# Reshaping a helical minibinder against ApaG

The surface of the protein ApaG covered in this study was a stretch of β-sheet, flanked by loops and a short helical turn. An 85-residue minibinder lay across it, mainly through its second helix, and also touched it with its C-terminal tail.

Target sequence: MVTEITEGVKVSVEAVYQPEYSNPENEHFMFAYKITIENMGNYSVQLLRRHWFIFDSTGTHREVEGEGVVGQQPIIAPGQQYEYVSGCNLKSDMGSMAGSYQMLKEIDGSLFDVAIPKFNLMPDHKLN

Starting binder: QKELEKLFKEVEEKMKKYFPKEEAESLIQEIRFYLAIELANSNSKHSHSSVAELRFLAFLKEYKKYIEKGDIEGLEKALEEYFPP

Predicted complex (target, then binder):
């Protein structure tokens, strides 16, 4: 699990290889990740957009940007958290993800970016 | 839920009919992964289960036409479009 705090917003990520849903012979490697976003600040924030940088050890870089997460733009009140699960496929069994969320501060309508800490995508036996 | 399982079963049968066995099985496992993700988020307090089910049903209906044409690249692009990271 990796964690980073940006302007009072804590982002924690736990990623797990999914062998049941993967097929290495066809270069399909599936990873699930759970993200917990905790607002430790004094203002409600709304997650508006996400931006991902995805590295696959094949040498491929992917960039994904879009509105919300899992079809939602959650508003996270002070002291509350939002948790979701999503997934990423790779063509190899090694890579990484990193990125940011664009947040809206409720109190003044200003925008700020919250870092998503870089995390590795690999099977558990390679973590050692 | 009954309707989703029936449609998913229909998609599985069509994939096995129109694609090489190994590729069909790999794509079926990938679709099952995304279903598991949608269901995991549906069981949370965020209350988006009906939206997630409707999205998945719409995807399965559209995915079926790519299968009938044998369009693997179209299938992979459709998966990325409906279920981005």
């Amino acid at each position: 699990m990796v964690t980073e705090i940006t302007e009072g917003v804590k982002v924690s990520v736990e990623a797990v290889y999914q062998p049941e849903y993967s097929n290495p012979e066809n270069e399909h490697f599936m990873f699930a990740y759970k993200i917990t976003i905790e607002n430790m600040g004094n203002y409600s924030v709304q997650l508006l957009r996400r931006h991902w940088f995805i590295f696959d050890s094949t040498g491929t870089h992917r960039e994904v940007e879009g509105e919300g997460v899992v079809g939602q733009q959650p508003i996270i009140a002070p002291g509350q958290q939002y948790e979701y699960v999503s997934g990423c496929n790779l063509k190899s069994d090694m890579g990484s993800m990193a990125g940011s969320y664009q947040m809206l501060k409720e109190i003044d309508g200003s925008l700020f970016d919250v870092a998503i800490p870089k995390f590795n995508l690999m099977p558990d036996h390679k973590l050692n | 839920q009954k309707e989703l399982e029936k449609l998913f079963k229909e998609v599985e049968e069509k994939m096995k009919k129109y694609f090489p066995k190994e590729e069909a099985e790999s794509l079926i496992q990938e679709i099952r992964f995304y279903l598991a993700i949608e269901l995991a988020n549906s069981n949370s307090k965020h209350s988006h289960s009906s939206v997630a089910e409707l999205r998945f049903l719409a995807f399965l209906k559209e995915y079926k036409k790519y299968i009938e044409k044998g369009d693997i690249e179209g299938l992979e692009k459709a998966l990325e479009e409906y279920f981005p990271p």

The structures and binding outcomes here are all predictions, with no measurements behind them. A script chose the changes, and each variant was built on the best design so far and compared with it. Target residues are marked as ApaG's; all others belong to the binder.

## 1. I37L+N41I

Ile37, on the second helix, rested against ApaG's Val85 and Ser86. One turn along, Asn41 hydrogen-bonded to the backbone of ApaG's Val85.

By the model's reckoning, this variant was a far weaker binder than the starting design. It could not be placed reliably on the target. Isoleucine's side chain cannot hydrogen-bond, so losing the Asn41 anchor was a plausible cause, though the two changes were not separated.

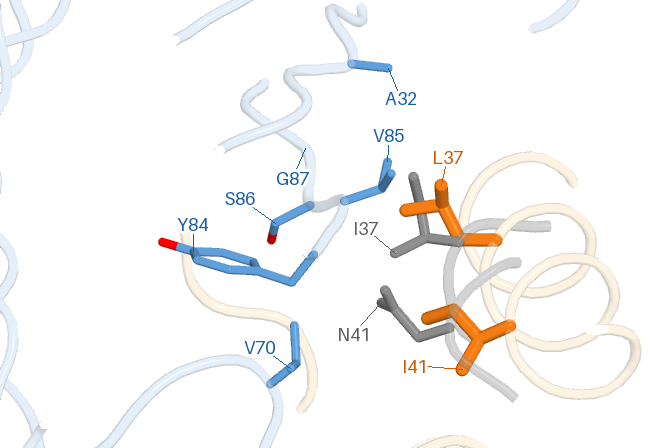
I37L+N41I near ApaG's Tyr84, Val85 and Ser86, with old side chains in gray, new ones in orange and target residues in blue. Dashes in these pictures mark polar contacts in a single prediction; a bond that most other predictions lack is treated as absent in the text.

## 2. S26G+I37G

Ser26 sat against ApaG's loop residues Asn23 and Asn26 and hydrogen-bonded to its His28. Ile37 covered ApaG's Val85 and Ser86.

Carrying these changes, the binder was predicted to bind much worse. Gly26 only grazed ApaG's Asn23, and Gly37 had no lasting contact. Glycine probably both emptied the interface and loosened the helix.

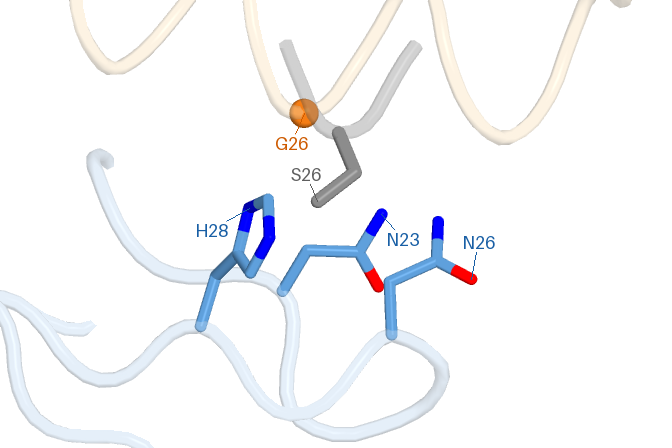
S26G beside ApaG's Asn23, Asn26 and His28.

## 3. E30I+F33Y

Glu30 lay against ApaG's Met30. Phe33 sat centrally, among ApaG's Gln18, Tyr21, Met30, Phe31, Ala32 and Gly87.

The computed consequence for complex formation was a loss. Ile30 added contact with ApaG's His28, and Tyr33 hydrogen-bonded to the backbone of its Phe31. The new bond may not have repaid the cost of burying a hydroxyl, or position 30 may have needed its carboxylate.

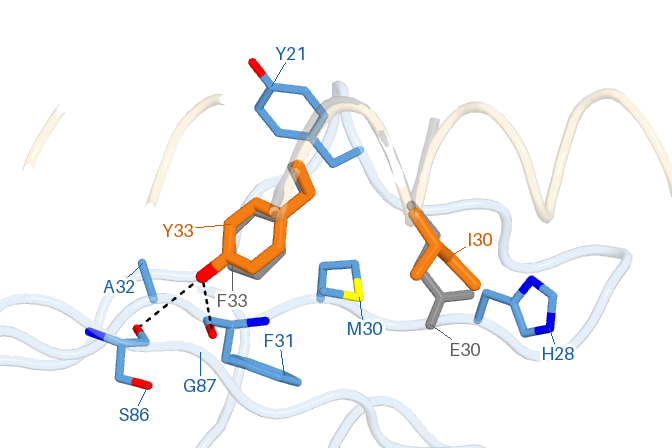
E30I+F33Y near ApaG's Tyr21, His28, Met30 and Phe31.

## 4. E22L+S26L

Glu22 lay close to the like charge of ApaG's Glu25 and made a backbone hydrogen bond to its Asn26. Ser26 bonded to ApaG's His28.

Binding-wise, the variant was predicted to be about unchanged, and it was not kept. Both leucines leaned on ApaG's loop asparagines, while Gln29 gained bonds to the target backbone. These gains and the relief of repulsion may have offset the lost hydrogen bonds.

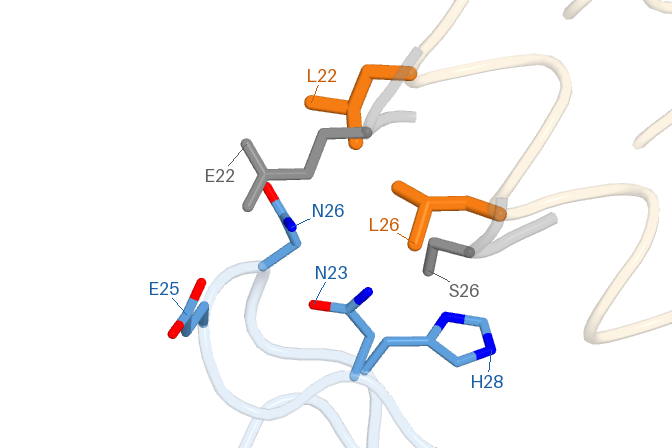
E22L+S26L beside ApaG's Asn23, Glu25, Asn26 and His28.

## 5. R32M+E76Q

Arg32 lay against ApaG's Tyr21. Glu76, on the fourth helix, had no consistent partner on the target.

The model reckoned this variant a weaker binder. Met32 still met the tyrosine and Gln76 remained unengaged, so the contacts did not explain the drop. Arginine's charge may have suited the aromatic ring, but that was not tested alone.

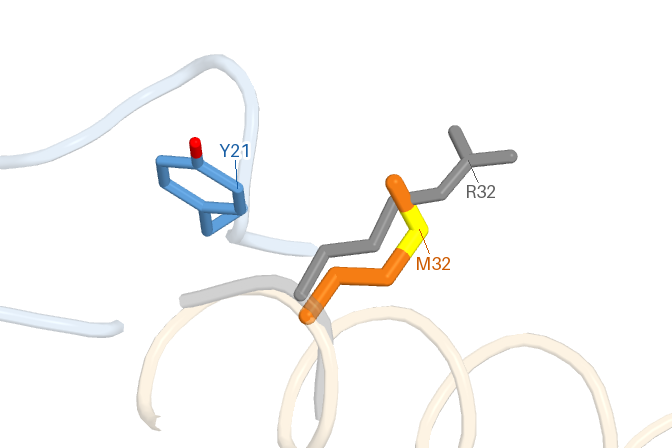
R32M beside ApaG's Tyr21.

## 6. Y34F+I37Q

Tyr34 touched ApaG's Met30, and Ile37 spanned its Val85 and Ser86.

With these changes, the binder was expected to bind worse. Phe34 only brushed the target, Gln37 kept ApaG's Val85 alone, and Ser26 switched hydrogen-bond partners. A polar amide at 37 was probably a poor cover for the valine.

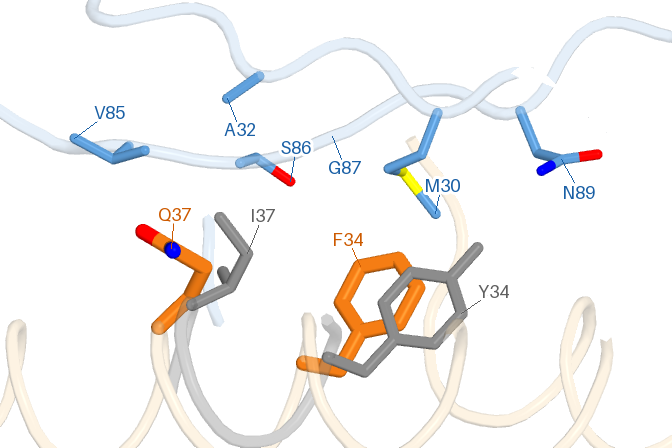
Y34F+I37Q near ApaG's Met30, Val85, Ser86 and Gly87.

## 7. S26L+N41D

Ser26 bonded to ApaG's His28, and Asn41 to the backbone of its Val85.

The predicted effect on complex formation was a loss. Leu26 sat as it had in variant 4, while Asp41 touched ApaG's Tyr84 but lacked the backbone bond. Since S26L had been tolerated in that earlier pairing, suspicion fell on N41D: a carboxylate cannot donate a hydrogen bond as an amide can.

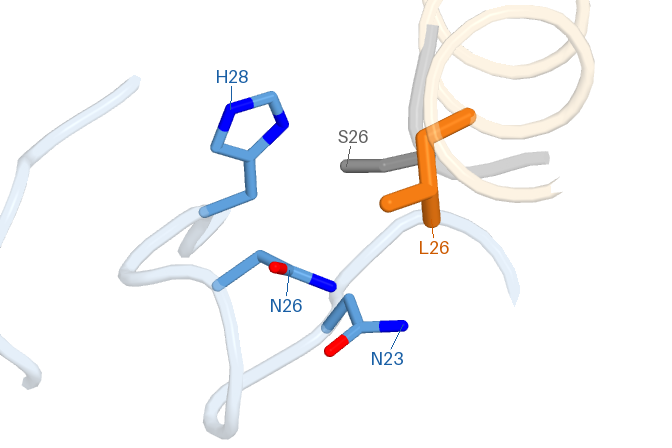
S26L beside ApaG's Asn23, Asn26 and His28.

## 8. E23Y+F33L

Glu23 only skimmed ApaG's Asn26, whereas Phe33 filled the central patch around its Tyr21 and Met30.

In modelled binding, the variant was improved, and it became the best design so far. Tyr23 stayed peripheral. Leu33 kept ApaG's Gln18, Tyr21 and Met30 but gave up the other contacts. Ser26 now bonded to ApaG's Asn23 and Asn26, and Glu30 took over the bond to its His28. The smaller leucine may have let the helix settle differently, although E23Y could also have contributed.

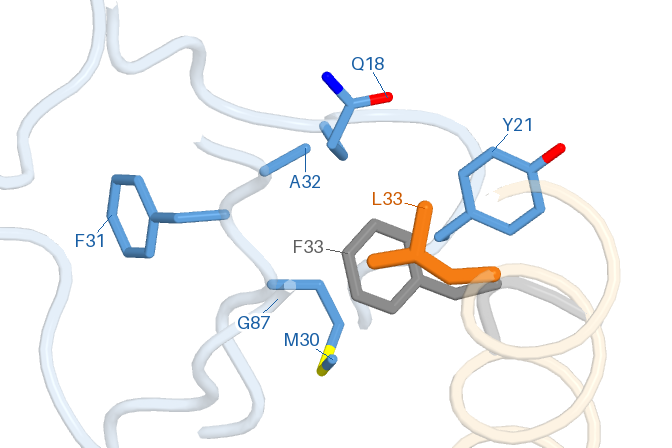
F33L among ApaG's Gln18, Tyr21, Met30 and Phe31.

## 9. Y23I+L33I

Tyr23 lay at the fringe by ApaG's Asn26, and Leu33 met its Gln18, Tyr21 and Met30.

By the model's reckoning, this was a far weaker binder than variant 8, and no dependable complex emerged. Isoleucine branches at the β-carbon, next to the backbone, which may have spoiled the fit at 33.

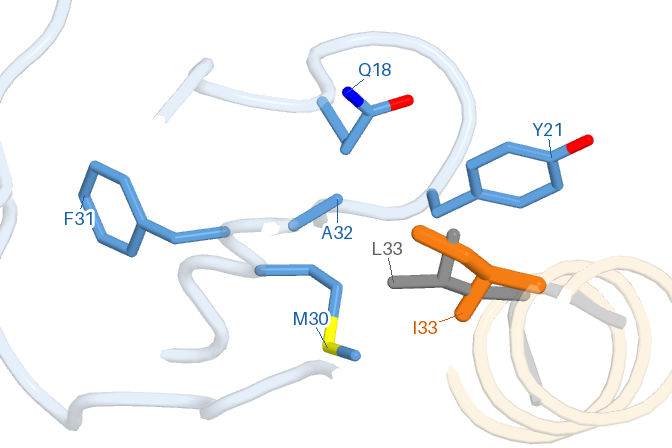
L33I near ApaG's Gln18, Tyr21 and Met30.

## 10. L33V+I37L

Leu33 occupied the central patch, with Ile37 a turn away on ApaG's Val85 and Ser86.

Carrying this pair, the binder was predicted to bind much worse. Leu37 kept both partners, but Val33 no longer reached ApaG's Gln18, and Ser26 lost its bond to ApaG's Asn26. A few new contacts elsewhere did not compensate. Together with variant 9, this suggested that β-branching suited position 33 poorly.

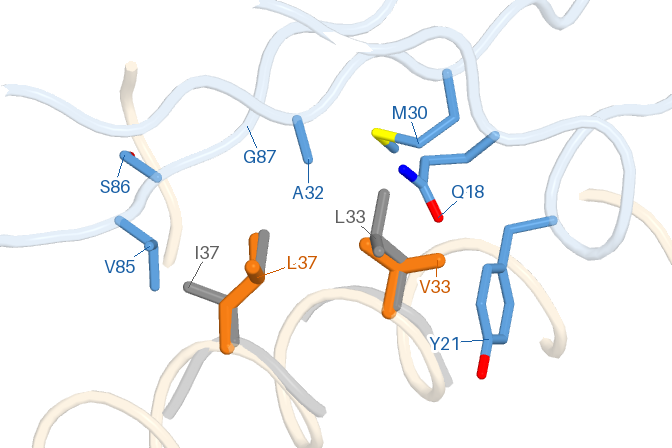
L33V+I37L near ApaG's Gln18, Tyr21, Met30 and Val85.

## 11. Q29E+N41S

Gln29 rested on ApaG's Tyr21, and Asn41 both touched and bonded to its Val85.

The computed consequence for complex formation was a large loss, and the binder's position became uncertain. Serine may have been too short to reach the target backbone, while Glu29 may have been repelled by ApaG's nearby Glu20.

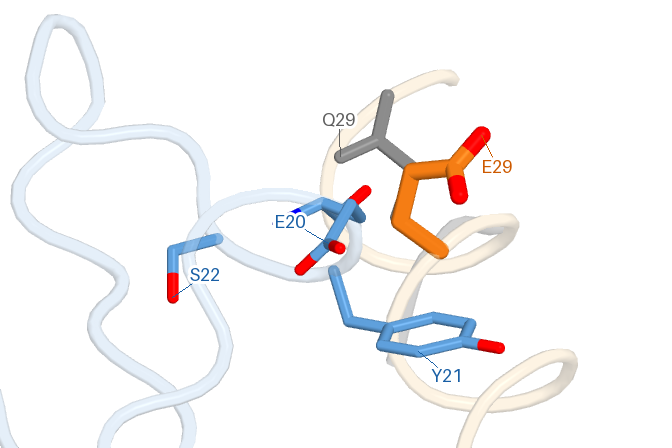
Q29E beside ApaG's Glu20, Tyr21 and Ser22.

## 12. A36K+I37L

Ala36 scarcely reached ApaG's Tyr21, and Ile37 lay on its Val85 and Ser86.

Binding-wise, the variant was predicted to be improved, and it replaced variant 8 as the best design so far. Lys36 lay against the tyrosine, Leu37 additionally reached ApaG's Ala32, and Lys45 met its Tyr82. Lysine's long chain and positive tip are a reasonable match for an aromatic ring. Neither change was isolated, but the result suggested that I37L's companions had caused the losses in variants 1 and 10.

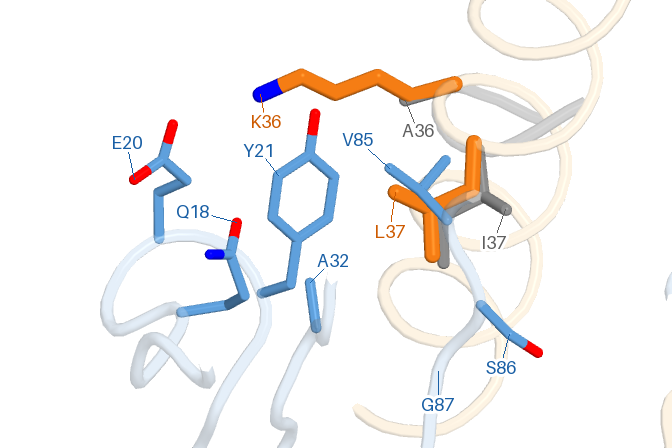
A36K+I37L near ApaG's Tyr21, Ala32, Val85 and Ser86.

## 13. S44I+K45H

Farther along the helix, Ser44 made no persistent contact, while Lys45 touched and hydrogen-bonded to ApaG's Tyr82.

The model reckoned this a stronger binder than variant 12, making it the best design so far. Ile44 lay against ApaG's Glu83. His45 kept both interactions with the tyrosine and added a bond to the backbone of ApaG's Glu83. A longer grip on this strand probably outweighed minor contacts lost by Glu30 and Tyr34.

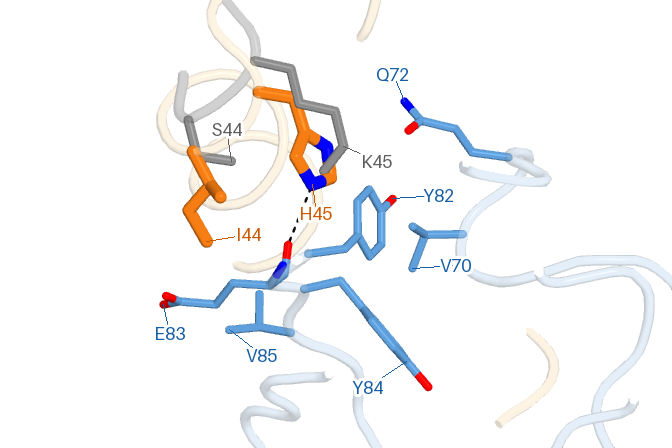
S44I+K45H beside ApaG's Tyr82, Glu83 and Tyr84.

## 14. E22G+S26N

Glu22 now only brushed the target's loop, where Ser26 bonded to ApaG's Asn23, Asn26 and His28.

With these changes, the binder was expected to bind far worse than variant 13. Asn26 kept bonds to the same partners, but Glu30 lost its bond to ApaG's His28, and Tyr34 left its Met30. The larger side chain may have shifted the helix, or glycine may have frayed its start.

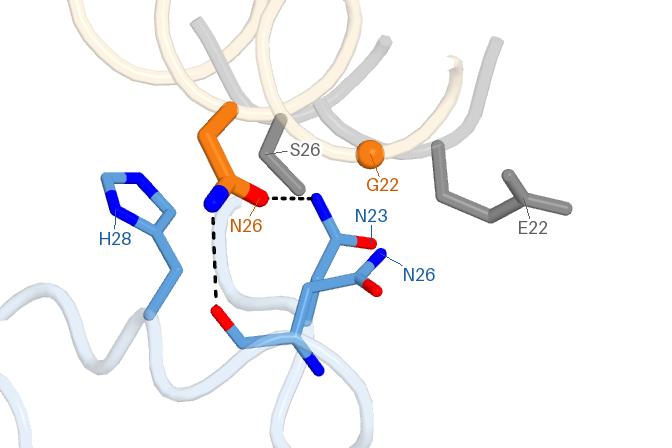
E22G+S26N beside ApaG's Asn23, Asn26 and His28.

## 15. E30Q+P85I

Glu30 bonded to ApaG's His28 and touched its Met30. The terminal Pro85 rested on ApaG's Ile54 and Val64, with a backbone bond to its Arg50.

The predicted result for complex formation was a loss. Ile85 additionally reached ApaG's Trp52 and Cys88, but Gln30 lacked the histidine bond, and a salt bridge from Glu80 to ApaG's Arg62 disappeared. The added nonpolar contact apparently did not make up for these.

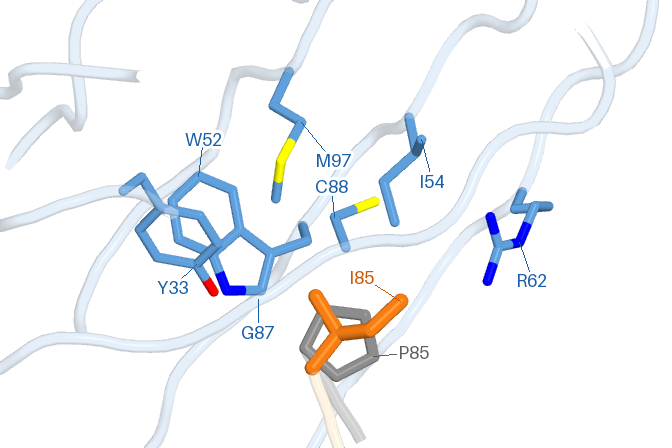
P85I near ApaG's Trp52, Ile54, Arg62 and Cys88.

## 16. S42A+P85I

Ser42 had no stable contact with the target, while Pro85 held the tail against ApaG's Ile54 and Val64.

In computed binding, the variant was impaired. Ala42 stayed out of contact, Ile85 lost ApaG's Val64, and the Glu80 salt bridge vanished again. The repetition pointed to P85I, perhaps because proline's rigidity helped position the tail.

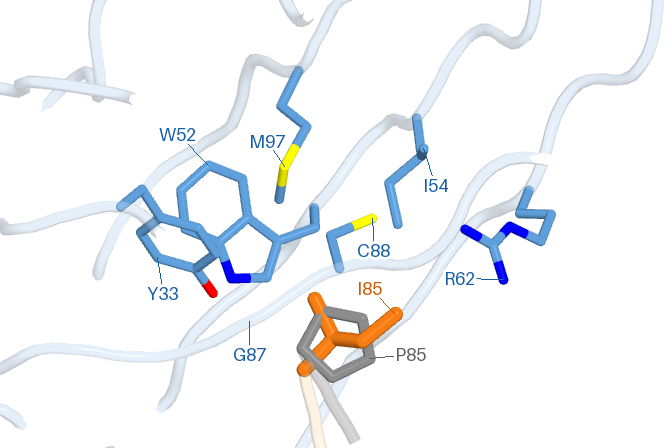
P85I near ApaG's Trp52, Ile54 and Arg62.

## 17. E30Q+A40K

Glu30 bonded to ApaG's His28, and Ala40 just grazed its Val85.

By the model's reckoning, this variant was a weaker binder. Lys40 reached the valine, but Gln30 traded ApaG's His28 for its Asn89, and Ser26 lost a hydrogen bond. As in variant 15, the neutral amide seemed a poorer partner for histidine than the carboxylate.

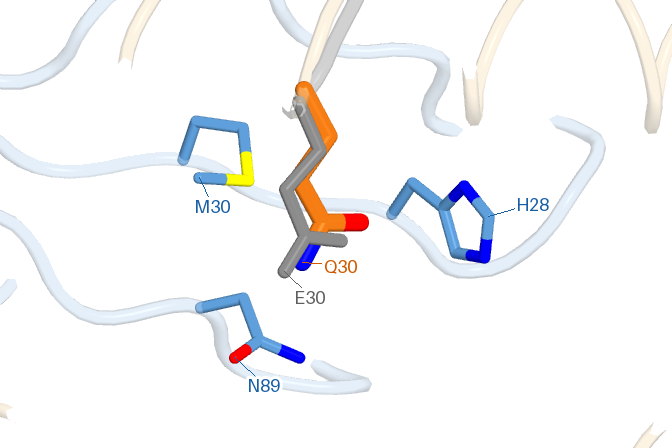
E30Q beside ApaG's His28, Met30 and Asn89.

## 18. E80K+P84R

Glu80, on the fourth helix, formed the salt bridge with ApaG's Arg62. Pro84 lightly touched its Arg50, Val64 and Ser86.

Carrying these changes, the binder was predicted to bind worse. Lys80 lost contact. Arg84 met ApaG's Val64 and bonded to the backbone of its Glu65, but came close to its Arg50. Adding positive charge beside two target arginines was the likely problem.

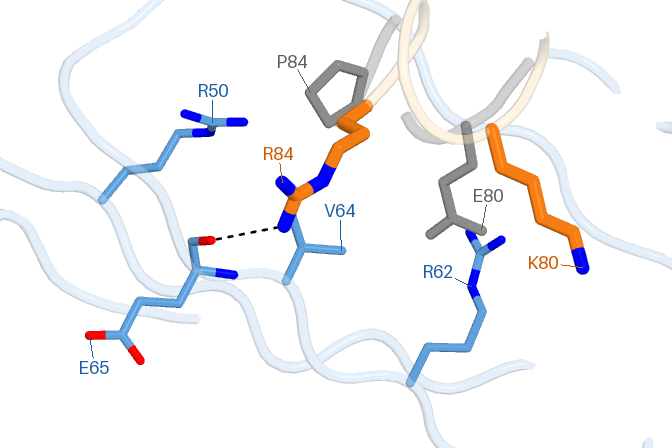
E80K+P84R near ApaG's Arg50, Arg62, Val64 and Glu65.

## The resulting design

Variant 13, carrying E23Y+F33L+A36K+I37L+S44I+K45H, was the best overall. It was predicted to bind far better than the starting design, with a confidently modelled interface.

Final binder: QKELEKLFKEVEEKMKKYFPKEYAESLIQEIRLYLKLELANSNIHHSHSSVAELRFLAFLKEYKKYIEKGDIEGLEKALEEYFPP

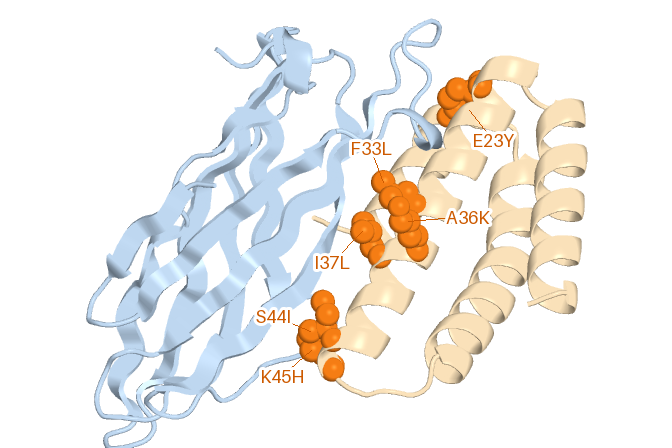
The final complex, with ApaG in pale blue, the binder in pale orange and side chains that differ from the start as orange spheres.

## What ApaG wants from a binder

The predictions favored a helix with a nonpolar center: Leu33 against ApaG's Tyr21 and Met30, and Leu37 on its Ala32, Val85 and Ser86. Long polar side chains, Gln29, Arg32 and Lys36, surrounded ApaG's Tyr21.

At one end of the helix, the favored design used the small Ser26 and acidic Glu30 to bond to the loop bearing ApaG's His28. At the other, Asn41 and His45 bonded to the target's strand backbone, with Ile44 alongside. Beyond that helix, Glu76 and Glu80 paired with ApaG's Lys91 and Arg62, and Pro85 seated the tail.

The predictions disfavored glycine in the binding helix, β-branched residues at 33, replacement of Asn41, Glu30 or Pro85, and positive charge near ApaG's Arg50 and Arg62. Because changes always came in pairs, these preferences remain inferences, firmest where a pattern recurred.